Q: What is the target?

A: A Rieske domain-containing protein from Alphaproteobacteria. The site spans strands and loops, mixing hydrophobic and charged side chains.

Q: The target sequence is: MNTDAASYIPLLPLADMPDGSVLAVEAAGRSIMLCHFEGRIHALDNMCSHAQEPLACGRMRLGWIACPAHGARFDLETGEALTGPASDPIATYAVRVVDGMIEVAI

The starting binder, a nanobody, is: EVQLVESGGGLVQPGGSLTLSCAASGFTVKDHDMAWYRQAPGKKRELVAGIDTDDSTFYMDSVKGRFTISRDNAKNSVYLQMNSLRAEDTAVYYCATKIEEEGEEVMVWGQGTLVTVSS

This is the structural model for those sequences.
Amino acid sequence: MNTDAASYIPLLPLADMPDGSVLAVEAAGRSIMLCHFEGRIHALDNMCSHAQEPLACGRMRLGWIACPAHGARFDLETGEALTGPASDPIATYAVRVVDGMIEVAI
Amino acid sequence: EVQLVESGGGLVQPGGSLTLSCAASGFTVKDHDMAWYRQAPGKKRELVAGIDTDDSTFYMDSVKGRFTISRDNAKNSVYLQMNSLRAEDTAVYYCATKIEEEGEEVMVWGQGTLVTVSS
């Protein structure tokens, strides 16, 4: 999970993700959604647990992302499903910024 | 001037209840998502509850079934009813929203209201 010996994968410069942005990236064979919210980068699976739809085209709100397909909402910090139709959480990943690069542990 | 002012915090015993209020000025709560956050001593600020513009409500698992967020558009206010309070709920509670400013969305936070749950 974290942190002392985690294998972090560099993805992209922090400067390419202004605060408020959401982006899909491919890492280690997974589609990862990155969200820059209030000074922090969050990394989650880029797939709604209900509809199997990508989340990165959804709307980031006040700390949650709304799935564009059916409006399921997921907490950015924990991946918890906040509303239906989704009920299962989505996976989250540890994130760090090193020398201006966003890195994710998968 | 956009502003959020929280009130209603205080000292309460475990198992007790409190109602927090968030009075908004400079914008209309009806048209904005609203959220309650909290920050316990030594911890980062965390989401507690949210309400979007269609009045859909959301809660973190730690408070689900105990807390209720609501909105009163006539009073331009948002509320958090907190029941069955626990020591773990001790925190400063903040109301939050996003406002468009010069074509960009900006988070607006209130100053916070302290809730202490202690016997």

How should I read the results?

A: The structures are computed, so every effect on binding is a prediction, not a measurement. Numbering is sequential along each chain, with no antibody scheme. Each mutant is made from and compared with the template, the best design so far.

Q: Binder Met34 grazes target Leu62 and Trp64, Phe58 rests on target Trp64, Arg73, Leu82 and Thr83, and Met107 on target Phe37, Glu38 and Leu62. Which way does affinity move with Met34Trp+Phe58Ser+Met107Lys?

A: Sharply downward, in the prediction. No reliable binding pose emerges, so contacts cannot show which swap is responsible.

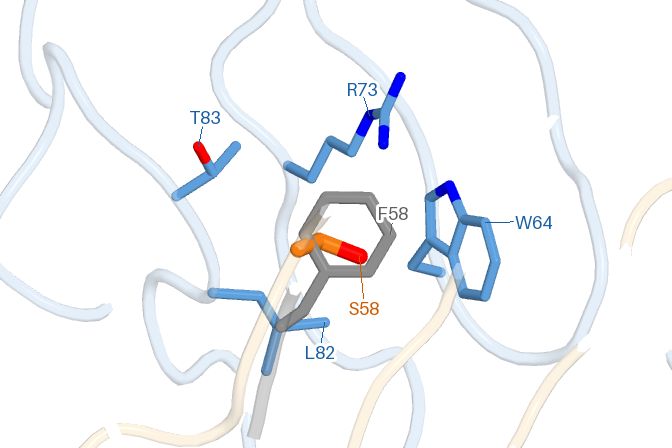
Phe58Ser beside target Trp64, Arg73, Leu82 and Thr83, with the old side chain gray, the new orange and target residues blue. The close-ups each come from a single predicted structure, whose polar contacts are dashed; a bond that most other predictions lack is treated as absent in the text.

Q: Binder Asp52, in CDR2, forms a salt bridge with target Arg73. Does Asp52Glu improve binding, or is it a liability?

A: It improves predicted binding and joins the template. Glu52 keeps the bridge and adds packing and a hydrogen bond with target Trp64, though binder Met60 leaves target Asp75. The extra methylene probably gives the same charge a more useful reach.

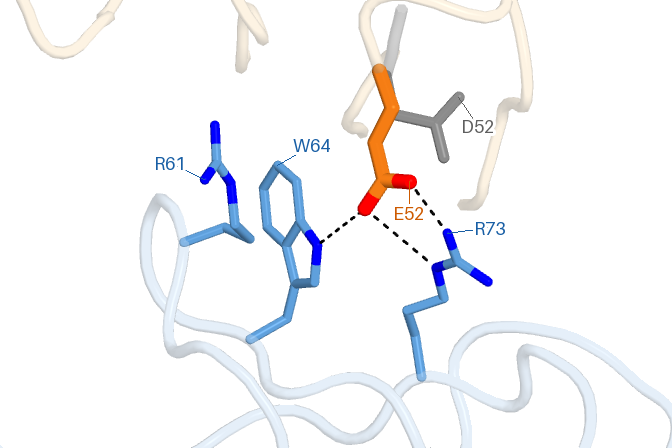
Asp52Glu with target Arg61, Trp64 and Arg73.

Q: Binder Gly50 only brushes target Trp64, which Glu52 and Phe58 both lean on. With Gly50Ala+Glu52Asp+Phe58Leu, is binding tightened or loosened?

A: Loosened, by the look of the model. Ala50 packs against target Trp64, but Asp52 loses its hold on that ring and Leu58 misses target Thr83. Undoing Glu52 plausibly contributes.

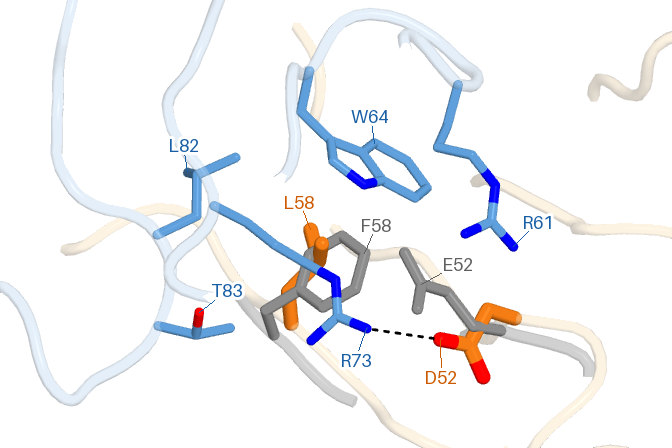
Phe58Leu and Glu52Asp with target Trp64, Arg73, Leu82 and Thr83.

Q: Binder Met107, in CDR3, lies against target Phe37, Glu38 and Leu62. Any binding penalty from Met107Gly?

A: None predicted, and no bonus either, so Met107 stays. Glycine merely skims target Glu38, suggesting that the lost packing matters little.

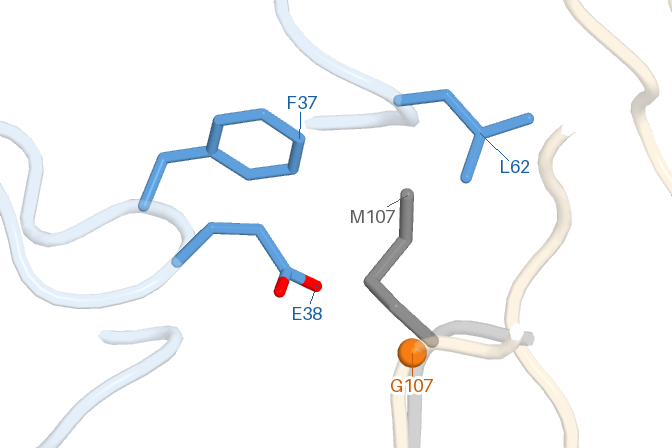
Met107Gly with target Phe37, Glu38 and Leu62.

Q: Binder Met34 grazes target Leu62 and Trp64, while Phe58 covers target Trp64, Arg73, Leu82 and Thr83. What does Met34Phe+Phe58Met do to complex formation?

A: It is predicted to be favoured, and both swaps enter the template. Their own partners are unchanged, but binder Leu47 and Met60 now reach target Leu82, and Met60 regains target Asp75. The framework may settle closer, though neither swap can be credited alone.

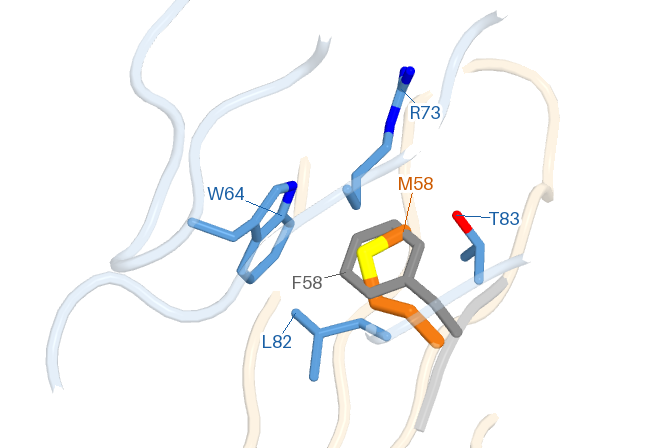
Phe58Met with target Trp64, Arg73, Leu82 and Thr83.

Q: Binder Asp33 pairs with target Arg61 and touches Leu62, which binder Thr97 grazes; Met58 covers the patch around target Leu82. Would Asp33Arg+Met58Trp+Thr97Ile disrupt binding?

A: Yes, predicted binding is badly disrupted, with no dependable pose. Arg33 may repel target Arg61, and tryptophan may crowd its patch, but these effects aren't separated.

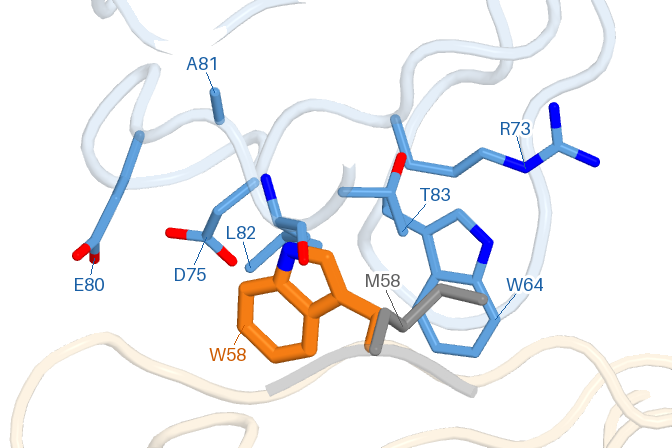
Met58Trp laid onto the template's pose, near target Trp64, Arg73, Asp75 and Leu82.

Q: Binder Ala35 sits against target Leu62 and Trp64, Glu52 now bridges target Arg61 and Arg73, and Met58 touches target Trp64 and Leu82. Where does affinity go with Ala35Phe+Glu52His+Met58Glu?

A: Far downward, as computed, and the binder has no clear placement. Crowding at position 35 and loss of the Glu52 salt bridges are plausible causes.

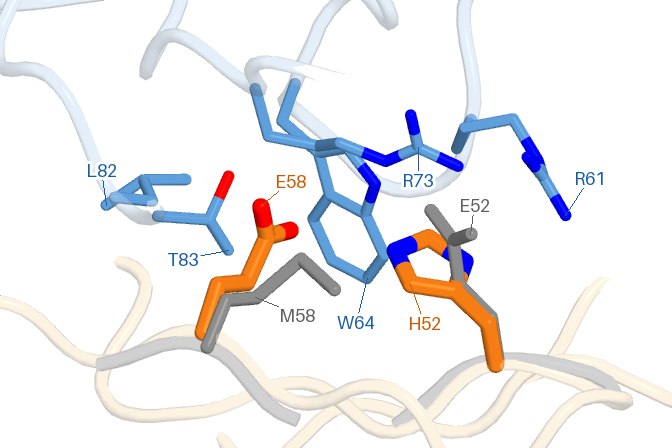
Met58Glu and Glu52His laid onto the template's pose, near target Arg61, Trp64 and Arg73.

Q: Binder Glu101, in CDR3, makes no lasting target contact. Is Glu101Ile an improvement or a liability?

A: Neither; it's predicted to be neutral and isn't kept. Isoleucine finds no partner either.

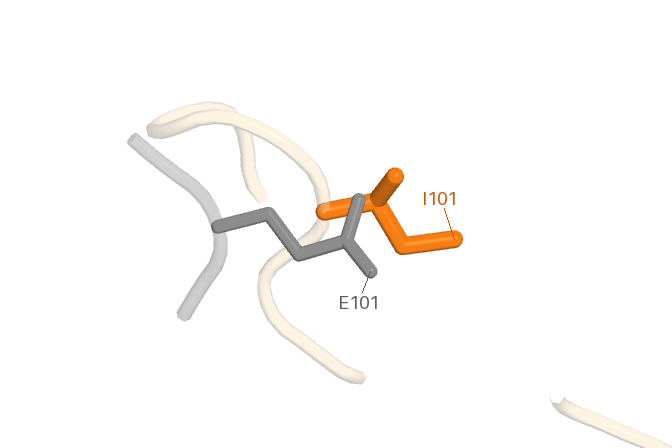
Glu101Ile, with no target residue near enough to draw.

Q: Neighbouring binder Glu102 also lacks a steady partner. Does Glu102Asp tighten or loosen binding?

A: Seemingly neither, in the model. The shorter acid stays out of the interface too, and the template is unchanged.

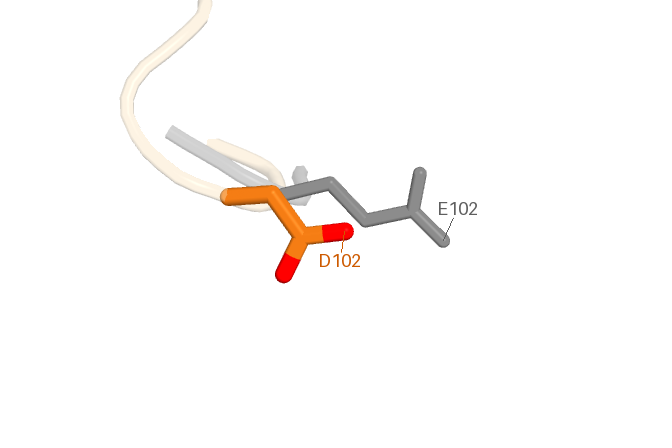
Glu102Asp, with no target residue in drawing range.

Q: Binder Asp33 bridges to target Arg61, while Gly50 and Thr57 skim target Trp64 and Thr83, respectively. Any penalty from Asp33Thr+Gly50Asp+Thr57Arg?

A: Yes, a large predicted penalty, with no trustworthy pose. Removing a salt bridge and pressing a charge against target Trp64 could both be costly.

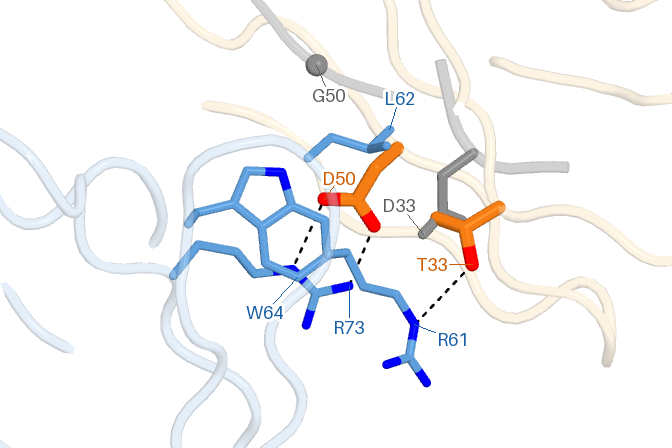
Asp33Thr and Gly50Asp with target Arg61, Leu62, Trp64 and Arg73.

Q: Binder Ile99, in CDR3, has no stable target contact. What is predicted for complex formation with Ile99Val?

A: It should be essentially unaffected, so Ile99 stays. Valine likewise makes no persistent contact.

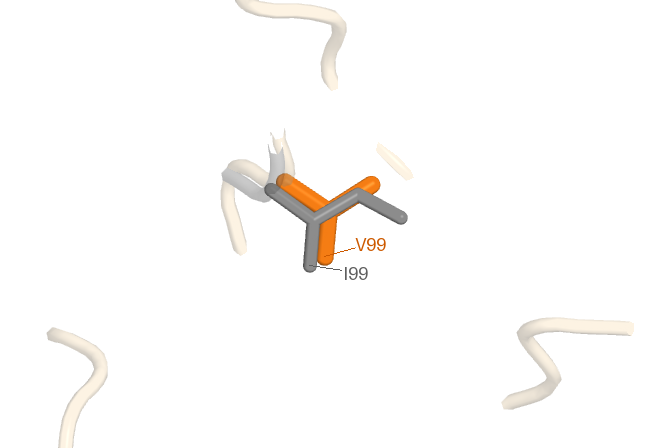
Ile99Val, with no target residue close enough to show.

Q: Binder Thr57 and Thr97 brush target Thr83 and Leu62, respectively, and Met58 rests on target Trp64, Arg73, Leu82 and Thr83. Would Thr57Asn+Met58Glu+Thr97Leu disrupt binding?

A: Yes, severely in the prediction, leaving the pose uncertain. Both Glu58 mutants fare badly, perhaps because target Asp75 and Glu80 are nearby, but each carries other swaps.

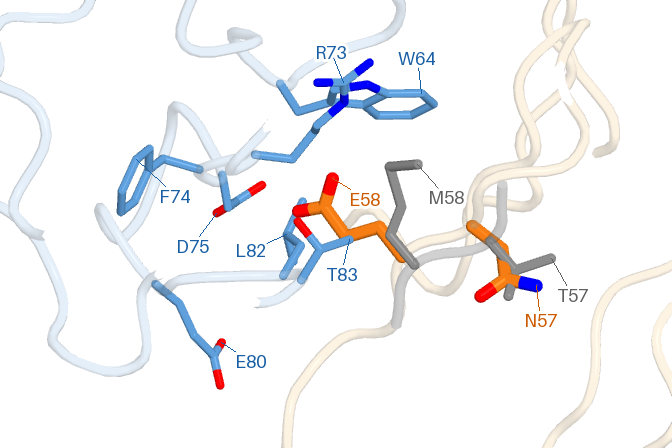
Met58Glu and Thr57Asn laid onto the template's pose, near target Asp75, Glu80, Leu82 and Thr83.

Q: Binder Ala35 nestles against target Leu62 and Trp64; Phe34 grazes both, and Gly50 just the tryptophan. Which way does affinity move with Phe34Met+Ala35Leu+Gly50Asn?

A: Steeply downward, by prediction, without a convincing pose. Larger side chains at 35 and 50 may leave too little room for target Trp64.

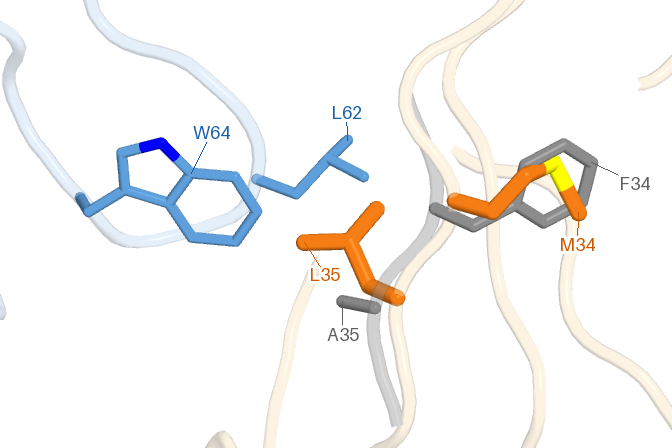
Ala35Leu and Phe34Met laid onto the template's pose, near target Leu62 and Trp64.

Q: Binder Gly50 hardly reaches target Trp64, whereas Met58 packs against it and target Arg73, Leu82 and Thr83. Does Gly50Phe+Met58Phe help, or is it a liability?

A: It's a major predicted liability. Phe50 meets target Trp64, but Phe58 retains only Leu82 and Thr83. Binder Glu52 loses its hydrogen bond to Trp64, and binder Asp33 and Met60 lose target Leu62 and Asp75, respectively. Since earlier templates accommodate Phe58, the ring at 50 is the likelier wedge.

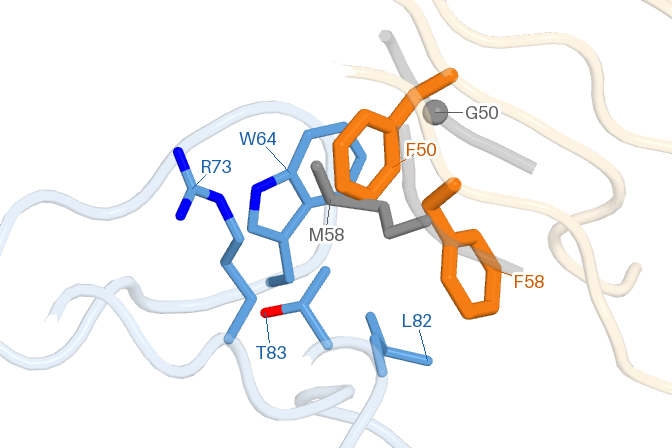
Met58Phe and Gly50Phe with target Trp64, Arg73, Leu82 and Thr83.

Q: Binder Thr28, in CDR1, has no regular target partner. With Thr28Asp, is binding tightened or loosened?

A: Neither, as modelled, and the template stands. The added charge engages nothing steadily.

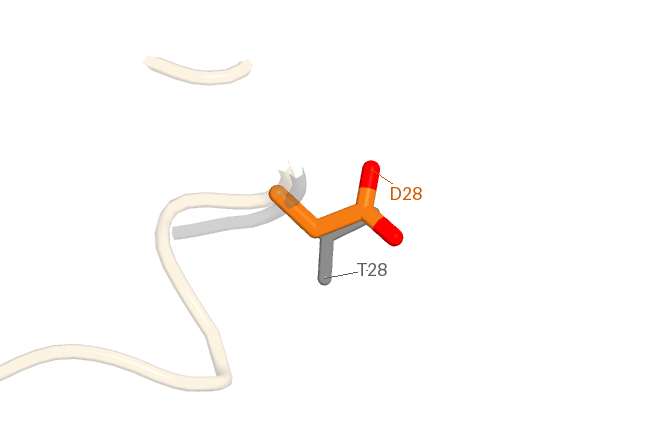
Thr28Asp, with no target residue near enough to appear.

Q: Binder Met58 contacts target Trp64, Arg73, Leu82 and Thr83. Any penalty from Met58His?

A: None expected, and no bonus, so it isn't adopted. His58 misses target Thr83 and binder Met60 loses target Asp75 and Leu82, while binder Lys64 gains a hydrogen bond to the backbone of target Ala81. These changes may cancel.

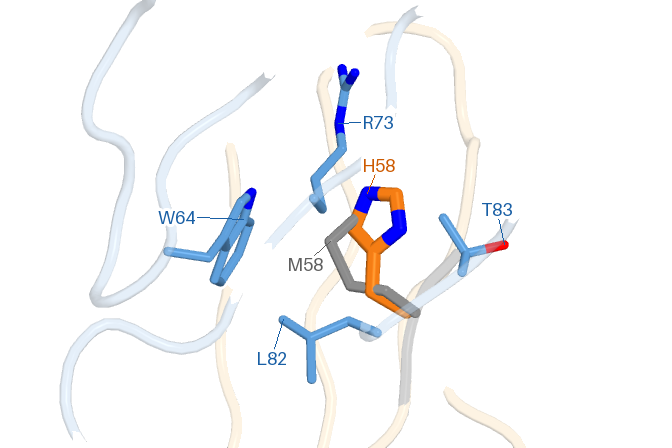
Met58His with target Trp64, Arg73, Leu82 and Thr83.

Q: Binder Thr28 and Lys30 lack steady target contacts, while Met58 covers that same patch. How does Thr28Asp+Lys30Arg+Met58Gly affect complex formation?

A: It is predicted to be favoured, making this the template. Asp28 and Arg30 remain unengaged, and Gly58 only skims target Leu82 and Thr83. Binder Leu47 gains target Asp75 and binder Lys64 bonds to the target's Ala81 backbone, though binder Trp109 loses its hydrogen bond to target Glu38. Removing the side chain at 58 may let the framework approach. Thr28Asp alone is neutral, but a role for Arg30 can't be excluded.

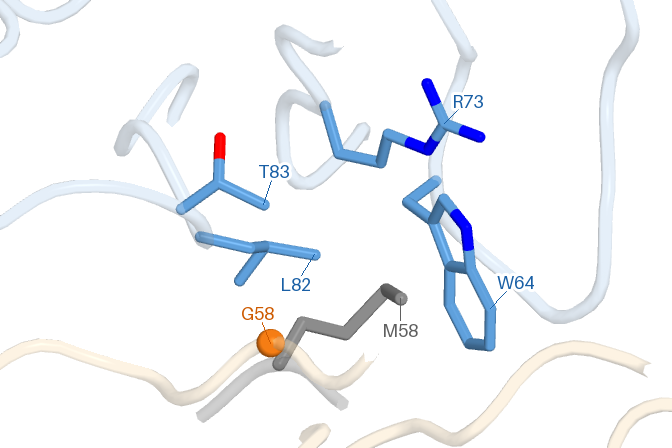
Met58Gly with target Trp64, Arg73, Leu82 and Thr83.

Q: Which design is best overall?

A: The one carrying Thr28Asp+Lys30Arg+Met34Phe+Asp52Glu+Phe58Gly, predicted to bind far better than the start: EVQLVESGGGLVQPGGSLTLSCAASGFDVRDHDFAWYRQAPGKKRELVAGIETDDSTGYMDSVKGRFTISRDNAKNSVYLQMNSLRAEDTAVYYCATKIEEEGEEVMVWGQGTLVTVSS

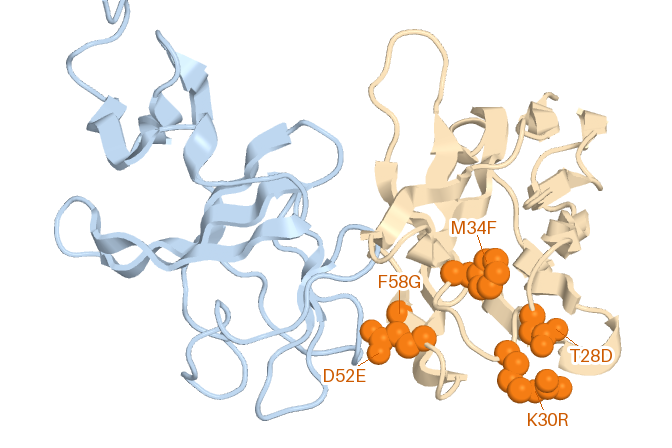
The final complex, with the target pale blue, the binder pale orange and side chains that differ from the start as orange spheres.

Q: What does this target want from a binder?

A: The predictions favour acids facing its arginines: binder Asp33 at target Arg61, and Glu52 reaching Arg61, Arg73 and Trp64. Asp52Glu is the only swap that helps in isolation. Around target Leu62 and Trp64, they favour small binder residues, Ala35 and Gly50.

They also favour framework contact, with hydrophobic binder Leu47 and Met60 against target Asp75 and Leu82, and binder Asp61 and Lys64, along with Tyr59 in CDR2, hydrogen bonding to the backbone of the target loop from Glu80 to Gly84. Binder position 58 needs no large side chain, and single swaps at 28, 99, 101, 102 and 107 change little.

They argue against bulk at binder positions 35 and 50, losing the acids at 33 and 52, and glutamate or tryptophan at 58, though all these warnings come from combined swaps.